The target is a TIGR02466 family protein from Algihabitans.

Target sequence: MQLAKGDGPVVLAFPTPIYRHHWPASGDLNEALKTLILARRAASPSTARSNVGGWQSGHDLMSWGDPRLAELGQCINEAFGAAMEAEIGTRAFTCKLAITAWANVNGSGDYNRHHTHANNHWSGVYYVDLGQPDPGVIPNGAIEFLDPRPAVGVYDLPGVQSVSTWTIQPVAGEMLLFPSWLRHGVLPFRGSGERISIAFNLRVGDLRLQAGSS

Starting nanobody (VHH), numbered sequentially along the chain: QVQLVESGGGPVEAGGSLRLSCAASGRTFFRQAMAWFRQAPGKEREFLSVLNLYGSETSIADSVKGRFTMSRDPAKITVYLQMNGLKPEDTAVYYCAATNLFMLRGGLREDDVDDWGQGTQVTVSS

This is the structural model for those sequences.
């Protein structure tokens, strides 16, 4: 992880990376994942963690044995590769990559408390189905990241308001990836239908930079 | 805790064909890739082929290129090794392997394997 970015008189120290990627042609995958997740919900009780309301699957989603999860694994691997290239400057590495994943199904009023993901390196979310969010409610079911700096927002410049949180609205077929130490939550969903997402954690082991193929 | 189980080995005449299969024992699991290795009597274990479980990427050892083909069953985590044009030098114990190694390029080293099967004997007669 880089300690600073920039090569001029102003550098950005300790940047917090947040990776964002959208697959526009993800519709068939999303329908398959929706079907799989709703079938699992019908058969299994909710696993409570940070969620308030809604349904959360067990954290063994990648082990459910459905071939459509291989497509999700491919998406996670692509995002991880891109995020690692941005962070360490190369795709020429090997590592062990452990993926732990679970599904969330939220109705109106459901949310997640602020939390982190201990013992992992990267955490992410893939948005399967947005339900039918109320168009006048903004933010709506958005992930909210807390600024990790302790004194942010204590004293603003005149006429400039700093923000201590950053929210990202969900987009179906979009994946976010961020450091597992970054505190975040999910704001309440307001609307009809069911908002469906897959959350995951990535643990990196045995990271080795490969000698270049120069 | 996860065991890989090979099947489909046995005796075969030179020039013949066999198809080996490998399935996870007990539970379905996710891995980045699965591979085949073999060990002939008195020799080190040799990498043969690796398949990324997304179905589109395969690497194969030069010694079996054109004769062996790795594939998978998209409905479950089962991989196959189709072996054609078998020769007596293909006589070995064939092992299935699984790995969580990200960024497969070329062959898989033994040190990168996370799970080994118990092996199945292939014996090719002259």
């Amino acid at each position: 992880m880089q300690l600073a970015k920039g090569d001029g008189p102003v550098v950005l120290a300790f940047p917090t990376p947040i990776y964002r990627h959208h697959w526009p042609a993800s519709g068939d995958l999303n329908e398959a994942l929706k079907t799989l997740i709703l079938a699992r919900r019908a058969a299994s009780p909710s696993t409570a963690r940070s969620n308030v309301g809604g349904w959360q699957s067990g954290h063994d989603l990648m082990s459910w044995g459905d071939p459509r999860l291989a497509e999700l694994g491919q998406c996670i691997n692509e995002a991880f590769g891109a995020a690692m290239e941005a962070e360490i400057g190369t795709r020429a590495f090997t590592c062990k990559l452990a993926i732990t994943a679970w599904a969330n199904v939220n109705g109106s009023g459901d949310y997640n408390r602020h939390h982190t993901h201990a013992n992992n390196h990267w955490s992410g979310v893939y948005y399967v189905d947005l339900g039918q969010p109320d168009p006048g409610v903004i933010p709506n079911g958005a992930i909210e990241f807390l600024d990790p700096r302790p004194a942010v927002g204590v004293y603003d410049l005149p006429g400039v308001q700093s923000v201590s949180t950053w929210t990202i609205q969900p987009v179906a077929g979009e994946m976010l990836l961020f450091p597992s130490w970054l505190r975040h939550g999910v704001l309440p969903f307001r609307g009809s239908g069911e908002r469906i997402s897959i959350a995951f954690n990535l643990r990196v082991g045995d990271l080795r930079l490969q000698a270049g193929s120069s | 805790q996860v065991q890989l189980v090979e099947s489909g080995g046995g005796p075969v005449e030179a020039g013949g064909s066999l198809r080996l299969s490998c399935a996870a024992s007990g539970r379905t699991f996710f891995r980045q890739a699965m591979a085949w290795f073999r060990q002939a009597p008195g020799k080190e274990r040799e990498f043969l082929s690796v398949l990324n479980l997304y179905g589109s990427e395969t690497s194969i050892a030069d010694s079996v290129k054109g004769r062996f083909t790795m594939s998978r069953d998209p409905a479950k985590i089962t991989v196959y090794l189709q072996m054609n044009g078998l020769k007596p030098e293909d006589t070995a114990v064939y092992y299935c392997a699984a790995t969580n190694l990200f960024m497969l390029r070329g062959g898989l080293r033994e040190d990168d394997v996370d799970d080994w099967g118990q092996g199945t004997q292939v014996t090719v007669s002259s």

All structures and outcomes here are computed predictions rather than measurements, so real binding may differ.

The first variant puts F30D and L101D into the starting nanobody, our initial reference, and predicted binding is greatly reduced. In the reference, Phe30 in CDR1 rests against the target's Met62 and Ile99, while Leu101 in CDR3 lies along the target's Lys96. With aspartate at both positions, the binder cannot be placed reliably. Trading greasy side chains for short, charged ones plausibly costs packing, though either replacement could be responsible.

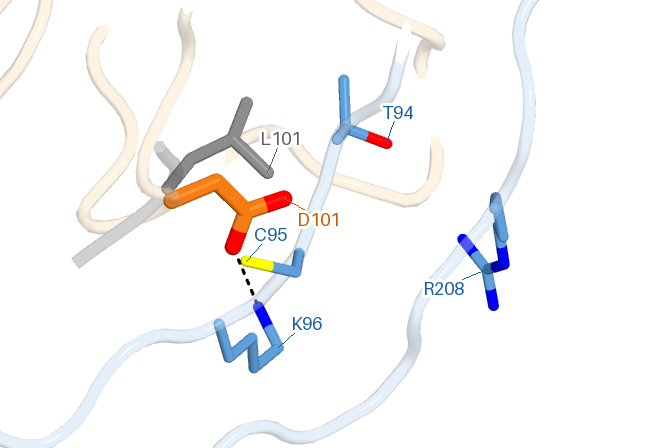
Binder replacement L101D beside target Thr94, Cys95, Lys96 and Arg208, with the old side chain in gray, the new one in orange and target residues in blue. Throughout, dashed lines are the polar contacts of just the one model drawn; the text follows the consensus of the predictions, so the two can differ.

With Q32S and D112V, the modelled interaction gets much weaker. The binder's Gln32 in CDR1 normally hydrogen bonds to target Asn77, and its Asp112 in CDR3 makes a salt bridge with target Arg208 and a backbone hydrogen bond to Lys96. Serine has less reach than glutamine and valine has no charge, so polar contacts are probably lost. There is no trustworthy pose in which to check this.

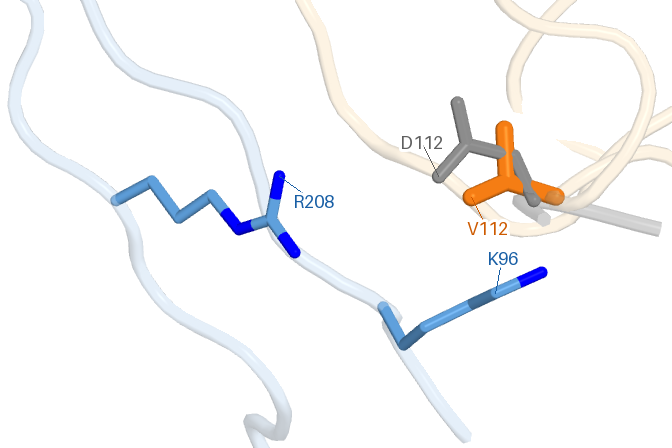
Binder replacement D112V with target Lys96 and Arg208.

Combining N100D, L101F and D112Y in CDR3 sharply reduces predicted binding. In the reference, binder Asn100 pairs its backbone with that of target Leu97, while binder Leu101 and Asp112 engage target Lys96 and Arg208. The variant has no dependable docking arrangement. It introduces bulky rings and again removes the acid facing Arg208, both plausible costs that cannot be separated here.

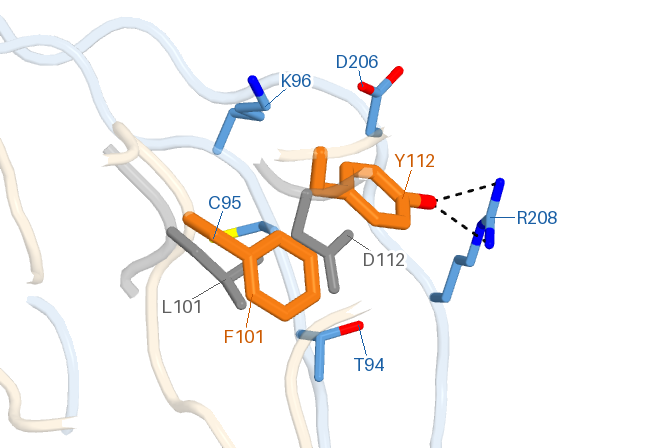
Binder replacements L101F and D112Y near target Thr94, Cys95, Lys96, Asp206 and Arg208.

The CDR3 pair R105E and G107R improves predicted binding. Binder Arg105 only grazes target Gln210, whereas Glu105 settles against target Arg91, forming a salt bridge and a hydrogen bond between the backbones. Binder Gly107 has no consistent partner, but Arg107 makes a backbone hydrogen bond to Gln210. Matching an acid to the arginine in this target loop looks like the main gain, although neither replacement is tested alone. Both are carried into the new reference.

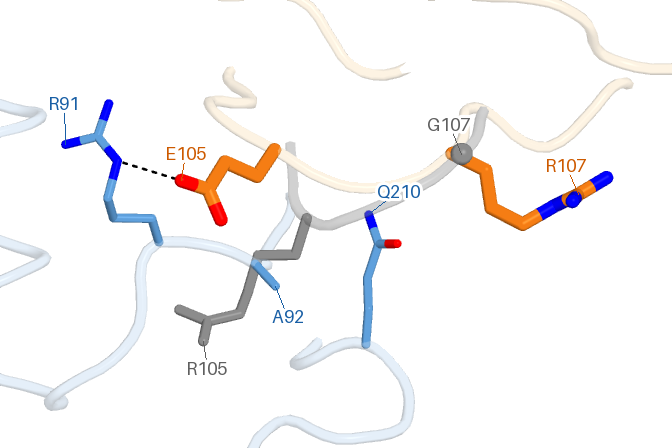
Binder replacements R105E and G107R near target Arg91, Ala92 and Gln210, with the old binder laid onto the new pose.

Next come L101K, G106D and R107A, and the modelled interaction becomes far weaker. Binder Lys101 still lies against target Lys96, and Asp106 hydrogen bonds to target Gln210, which the glycine hardly reaches. Ala107, however, loses the backbone bond to Gln210. That loss may matter, as may putting a positive charge beside a target lysine.

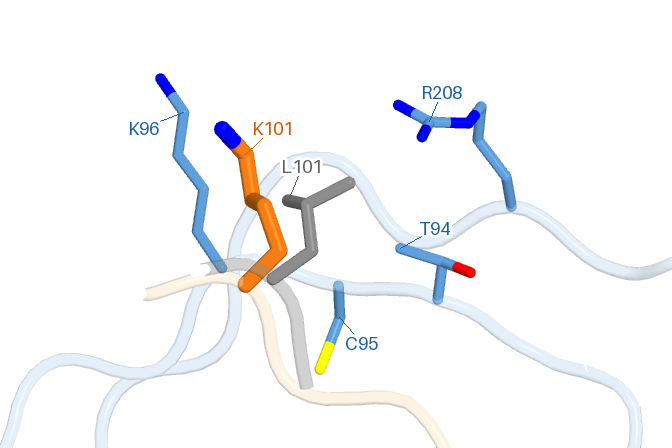
Binder replacement L101K alongside target Thr94, Cys95, Lys96 and Arg208.

A variant carrying F29W, F102Y and G106N shows reduced predicted binding. Binder Phe102 in CDR3 nestles between the target's helical Asn77, Phe80 and Gly81 and its Phe93, Cys95 and Leu97, with a main-chain hydrogen bond to Cys95. Tyrosine keeps most of this and hydrogen bonds to the Asn77 backbone, but loses Gly81. In CDR1, Trp29 gives up the phenylalanine's contact with target Ala70, and in CDR3, Asn106 finds no steady partner.

The binder also shifts, regaining some starting contacts while losing others, including a salt bridge from its Glu57 to target Arg91. The added hydroxyl may fit awkwardly in a largely nonpolar site, but the other replacements could also drive the movement.

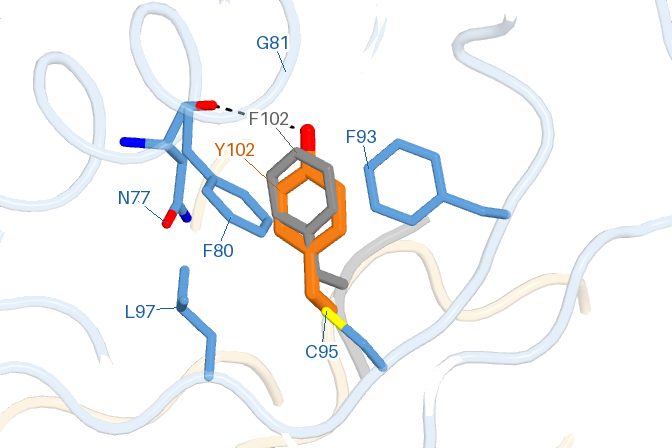
Binder replacement F102Y among target Asn77, Phe80, Gly81, Phe93, Cys95 and Leu97.

Predicted binding falls steeply with Y54F, E105R and R109D. In CDR2, Phe54 stays on the target helix, touching Asn77 and Glu78 where tyrosine touches Gln74 and Asn77. Binder Arg105 loses all of the glutamate's interactions with target Arg91, the pose moves, and binder Glu57 loses its salt bridge to Arg91 too. Asp109 removes a positive charge near target Arg208 but forms no lasting contact. The charge reversal at 105 is the likeliest cause.

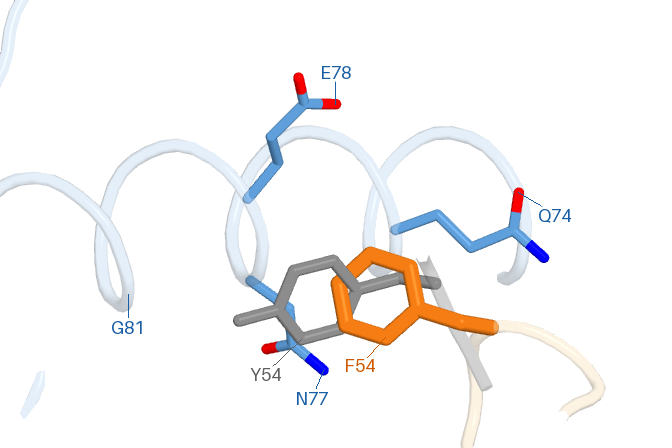
Binder replacement Y54F next to target Gln74, Asn77, Glu78 and Gly81.

Introducing L104F, G106A and R107P into CDR3 makes the modelled interaction weaker. Binder Phe104 covers the same target residues as leucine, namely Gly81, Arg91 and Phe93, and Ala106 now leans on target Gln210. Pro107 loses the backbone hydrogen bond to Gln210. Proline lacks an amide hydrogen and restricts the loop's shape, which may outweigh the added packing.

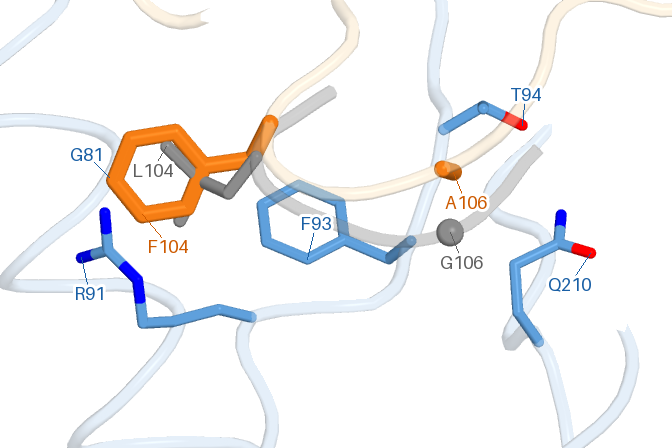
Binder replacements L104F and G106A with target Gly81, Arg91, Phe93, Thr94 and Gln210.

With L53I and F102L, predicted binding is strongly reduced. Binder position 53 in CDR2 merely brushes the target helix with either side chain. Leu102 retains the backbone bond to target Cys95 but no longer reaches Gly81 or Phe93, and as the binder shifts, its Tyr54 leaves target Asn77. This suggests that hydrophobicity alone is insufficient at 102, and that the site is better filled by a broad, flat ring.

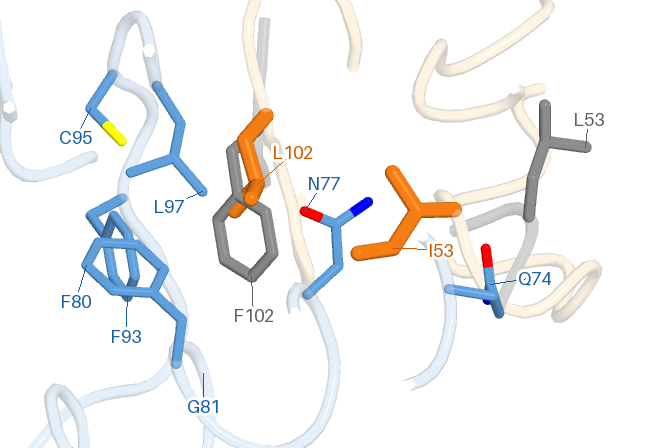
Binder replacements F102L and L53I near target Gln74, Asn77, Phe80, Gly81, Phe93, Cys95 and Leu97.

Introducing N100D, M103V and L104I into CDR3 makes the modelled interaction stronger. The direct contacts hardly explain it: binder position 100 has no stable partner before or after, Val103 sits on target Thr94 as methionine does, and Ile104 keeps leucine's partners. Nearby, though, binder Leu101 gains contact with target Cys95, Glu105 adds a backbone bond to target Phe93, and Arg109 rests against target Arg208. Beta-branched residues favor extended backbones, so they may help this stretch align with the target. All three replacements join the reference.

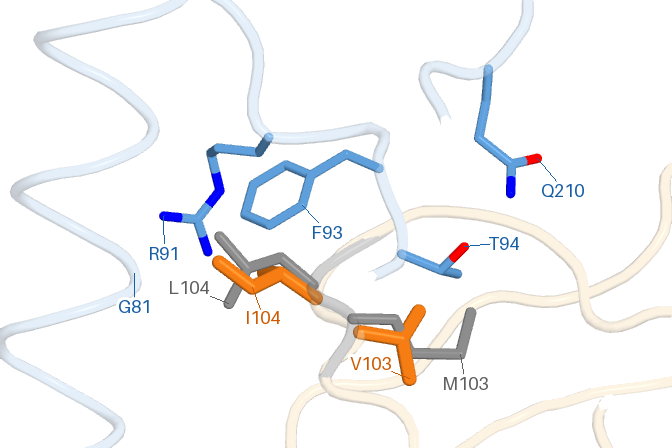
Binder replacements L104I and M103V beside target Gly81, Arg91, Phe93, Thr94 and Gln210.

Restoring starting residues through I104L, E105R and R107G greatly reduces predicted binding. Leu104 keeps the same packing, Gly107 keeps the backbone bond to target Gln210, and Arg105 even preserves the backbone bonds to target Arg91 and Phe93. What changes is that the salt bridge to Arg91 becomes a close pairing of positive charges. With so much else intact, this points to the charge at binder position 105 as important.

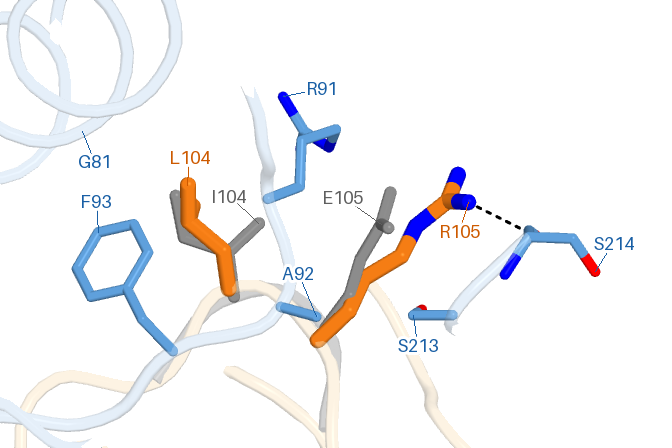
Binder replacements E105R and I104L with target Gly81, Arg91, Ala92, Phe93, Ser213 and Ser214.

The pair F30E and R109V leaves predicted binding essentially unchanged. Binder Phe30 has no persistent target contact in this reference, and neither does glutamate. Val109 removes the like-charge encounter with target Arg208 but also most of the packing there, and binder Glu105 loses its backbone bond to target Phe93. These effects may be small or may cancel. The reference stays as it is.

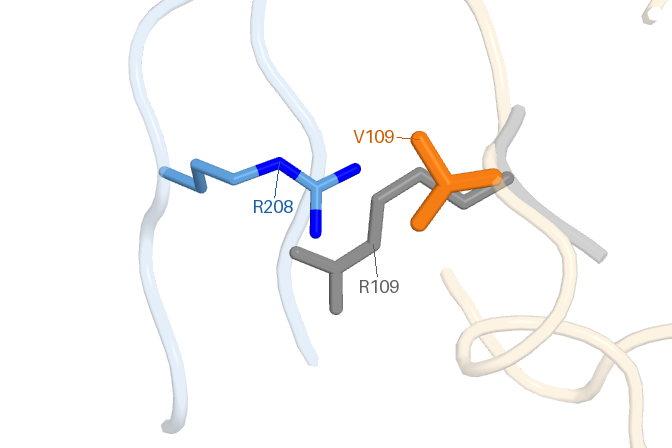
Binder replacement R109V next to target Arg208.

When F102L, R107E and D112L are combined, the modelled interaction is far weaker. The variant removes the binder's aromatic ring from beside target Phe80 and Phe93, reverses the charge of the residue bonded to target Gln210, and deletes the acid paired with target Arg208. No reliable pose emerges, so the blame cannot be divided, though the result agrees with earlier losses involving binder positions 102 and 112.

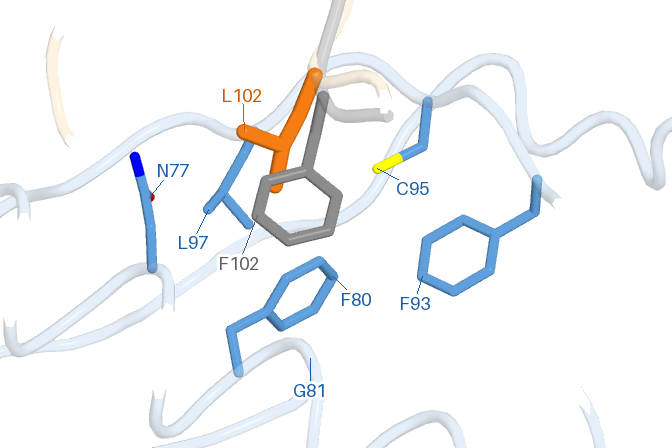
Binder replacement F102L amid target Asn77, Phe80, Gly81, Phe93, Cys95 and Leu97.

A variant with Y54K, E57W and L101I has improved predicted binding. In CDR2, Lys54 keeps only target Asn77 among the tyrosine's partners, and Trp57 trades the salt bridge with target Arg91 for packing against Glu78. In CDR3, Ile101 adds target Thr94 to the contacts with Cys95 and Lys96, although binder Glu105 loses its backbone bond to Phe93. A more positive CDR2 may suit the acidic Glu78, and another beta-branched residue may suit CDR3, but neither idea is isolated. This variant becomes the reference.

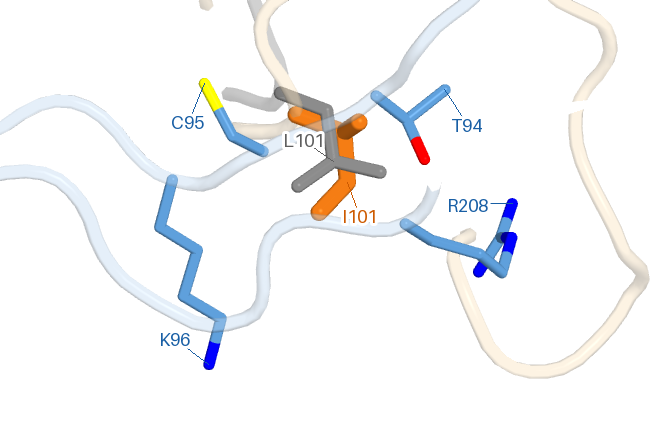
Binder replacement L101I against target Thr94, Cys95, Lys96 and Arg208.

With F102Y, E105L and G106A, the modelled interaction gets much weaker. Binder Tyr102 again hydrogen bonds to the backbone of target Asn77, and Ala106 gains packing against target Ala92, Phe93 and Gln210. Leu105, however, loses both the salt bridge and the backbone bond to target Arg91, and binder Ile104 comes away from target Gly81 and Phe93. Losing the glutamate probably costs more than the new contacts repay.

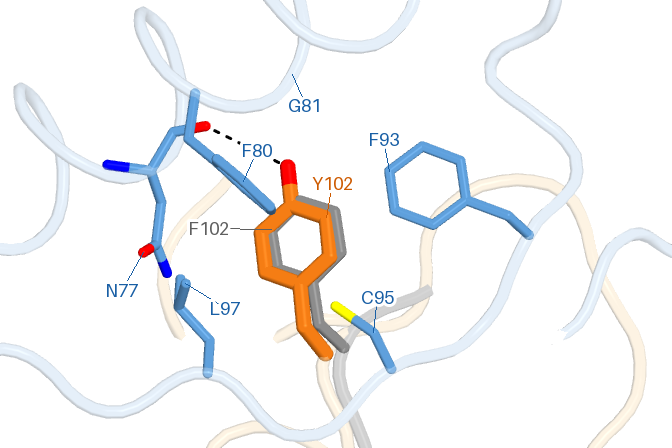
Binder replacement F102Y surrounded by target Asn77, Phe80, Gly81, Phe93, Cys95 and Leu97.

The best design overall carries Y54K, E57W, N100D, L101I, M103V, L104I, R105E and G107R. Its predicted binding is greatly improved over the start, and its interface is modelled with confidence.

Final sequence: QVQLVESGGGPVEAGGSLRLSCAASGRTFFRQAMAWFRQAPGKEREFLSVLNLKGSWTSIADSVKGRFTMSRDPAKITVYLQMNGLKPEDTAVYYCAATDIFVIEGRLREDDVDDWGQGTQVTVSS

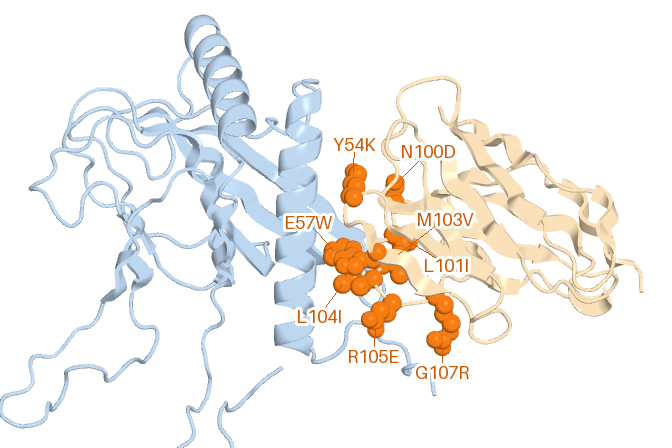
The whole final complex, with the target in pale blue, the binder in pale orange and side chains that differ from the start as orange spheres.

For this target, the predictions favor an interface carried by binder residues 101 to 105, lying along the target from Arg91 to Leu97 and held by backbone hydrogen bonds. They prefer phenylalanine at 102 to fill the site by target Phe80 and Phe93, flanked by beta-branched hydrophobic residues at 101, 103 and 104. They also favor acids facing the target's arginines, with binder Glu105 at Arg91 and binder Asp112 at Arg208. In support, the binder's Gln32, Lys54 and Trp57 meet the target helix at Asn77 and Glu78, and its residue 107 makes a backbone bond to target Gln210. Binder positions 30 and 109 appear more tolerant once CDR3 is well seated.

Since every variant combines replacements, the cautions are inferences. The predictions argue most consistently against leucine or tyrosine at binder position 102 and against losing the acid at 105 or 112. With less evidence, they also disfavor charged or aromatic residues at 101 and alanine or proline at 107.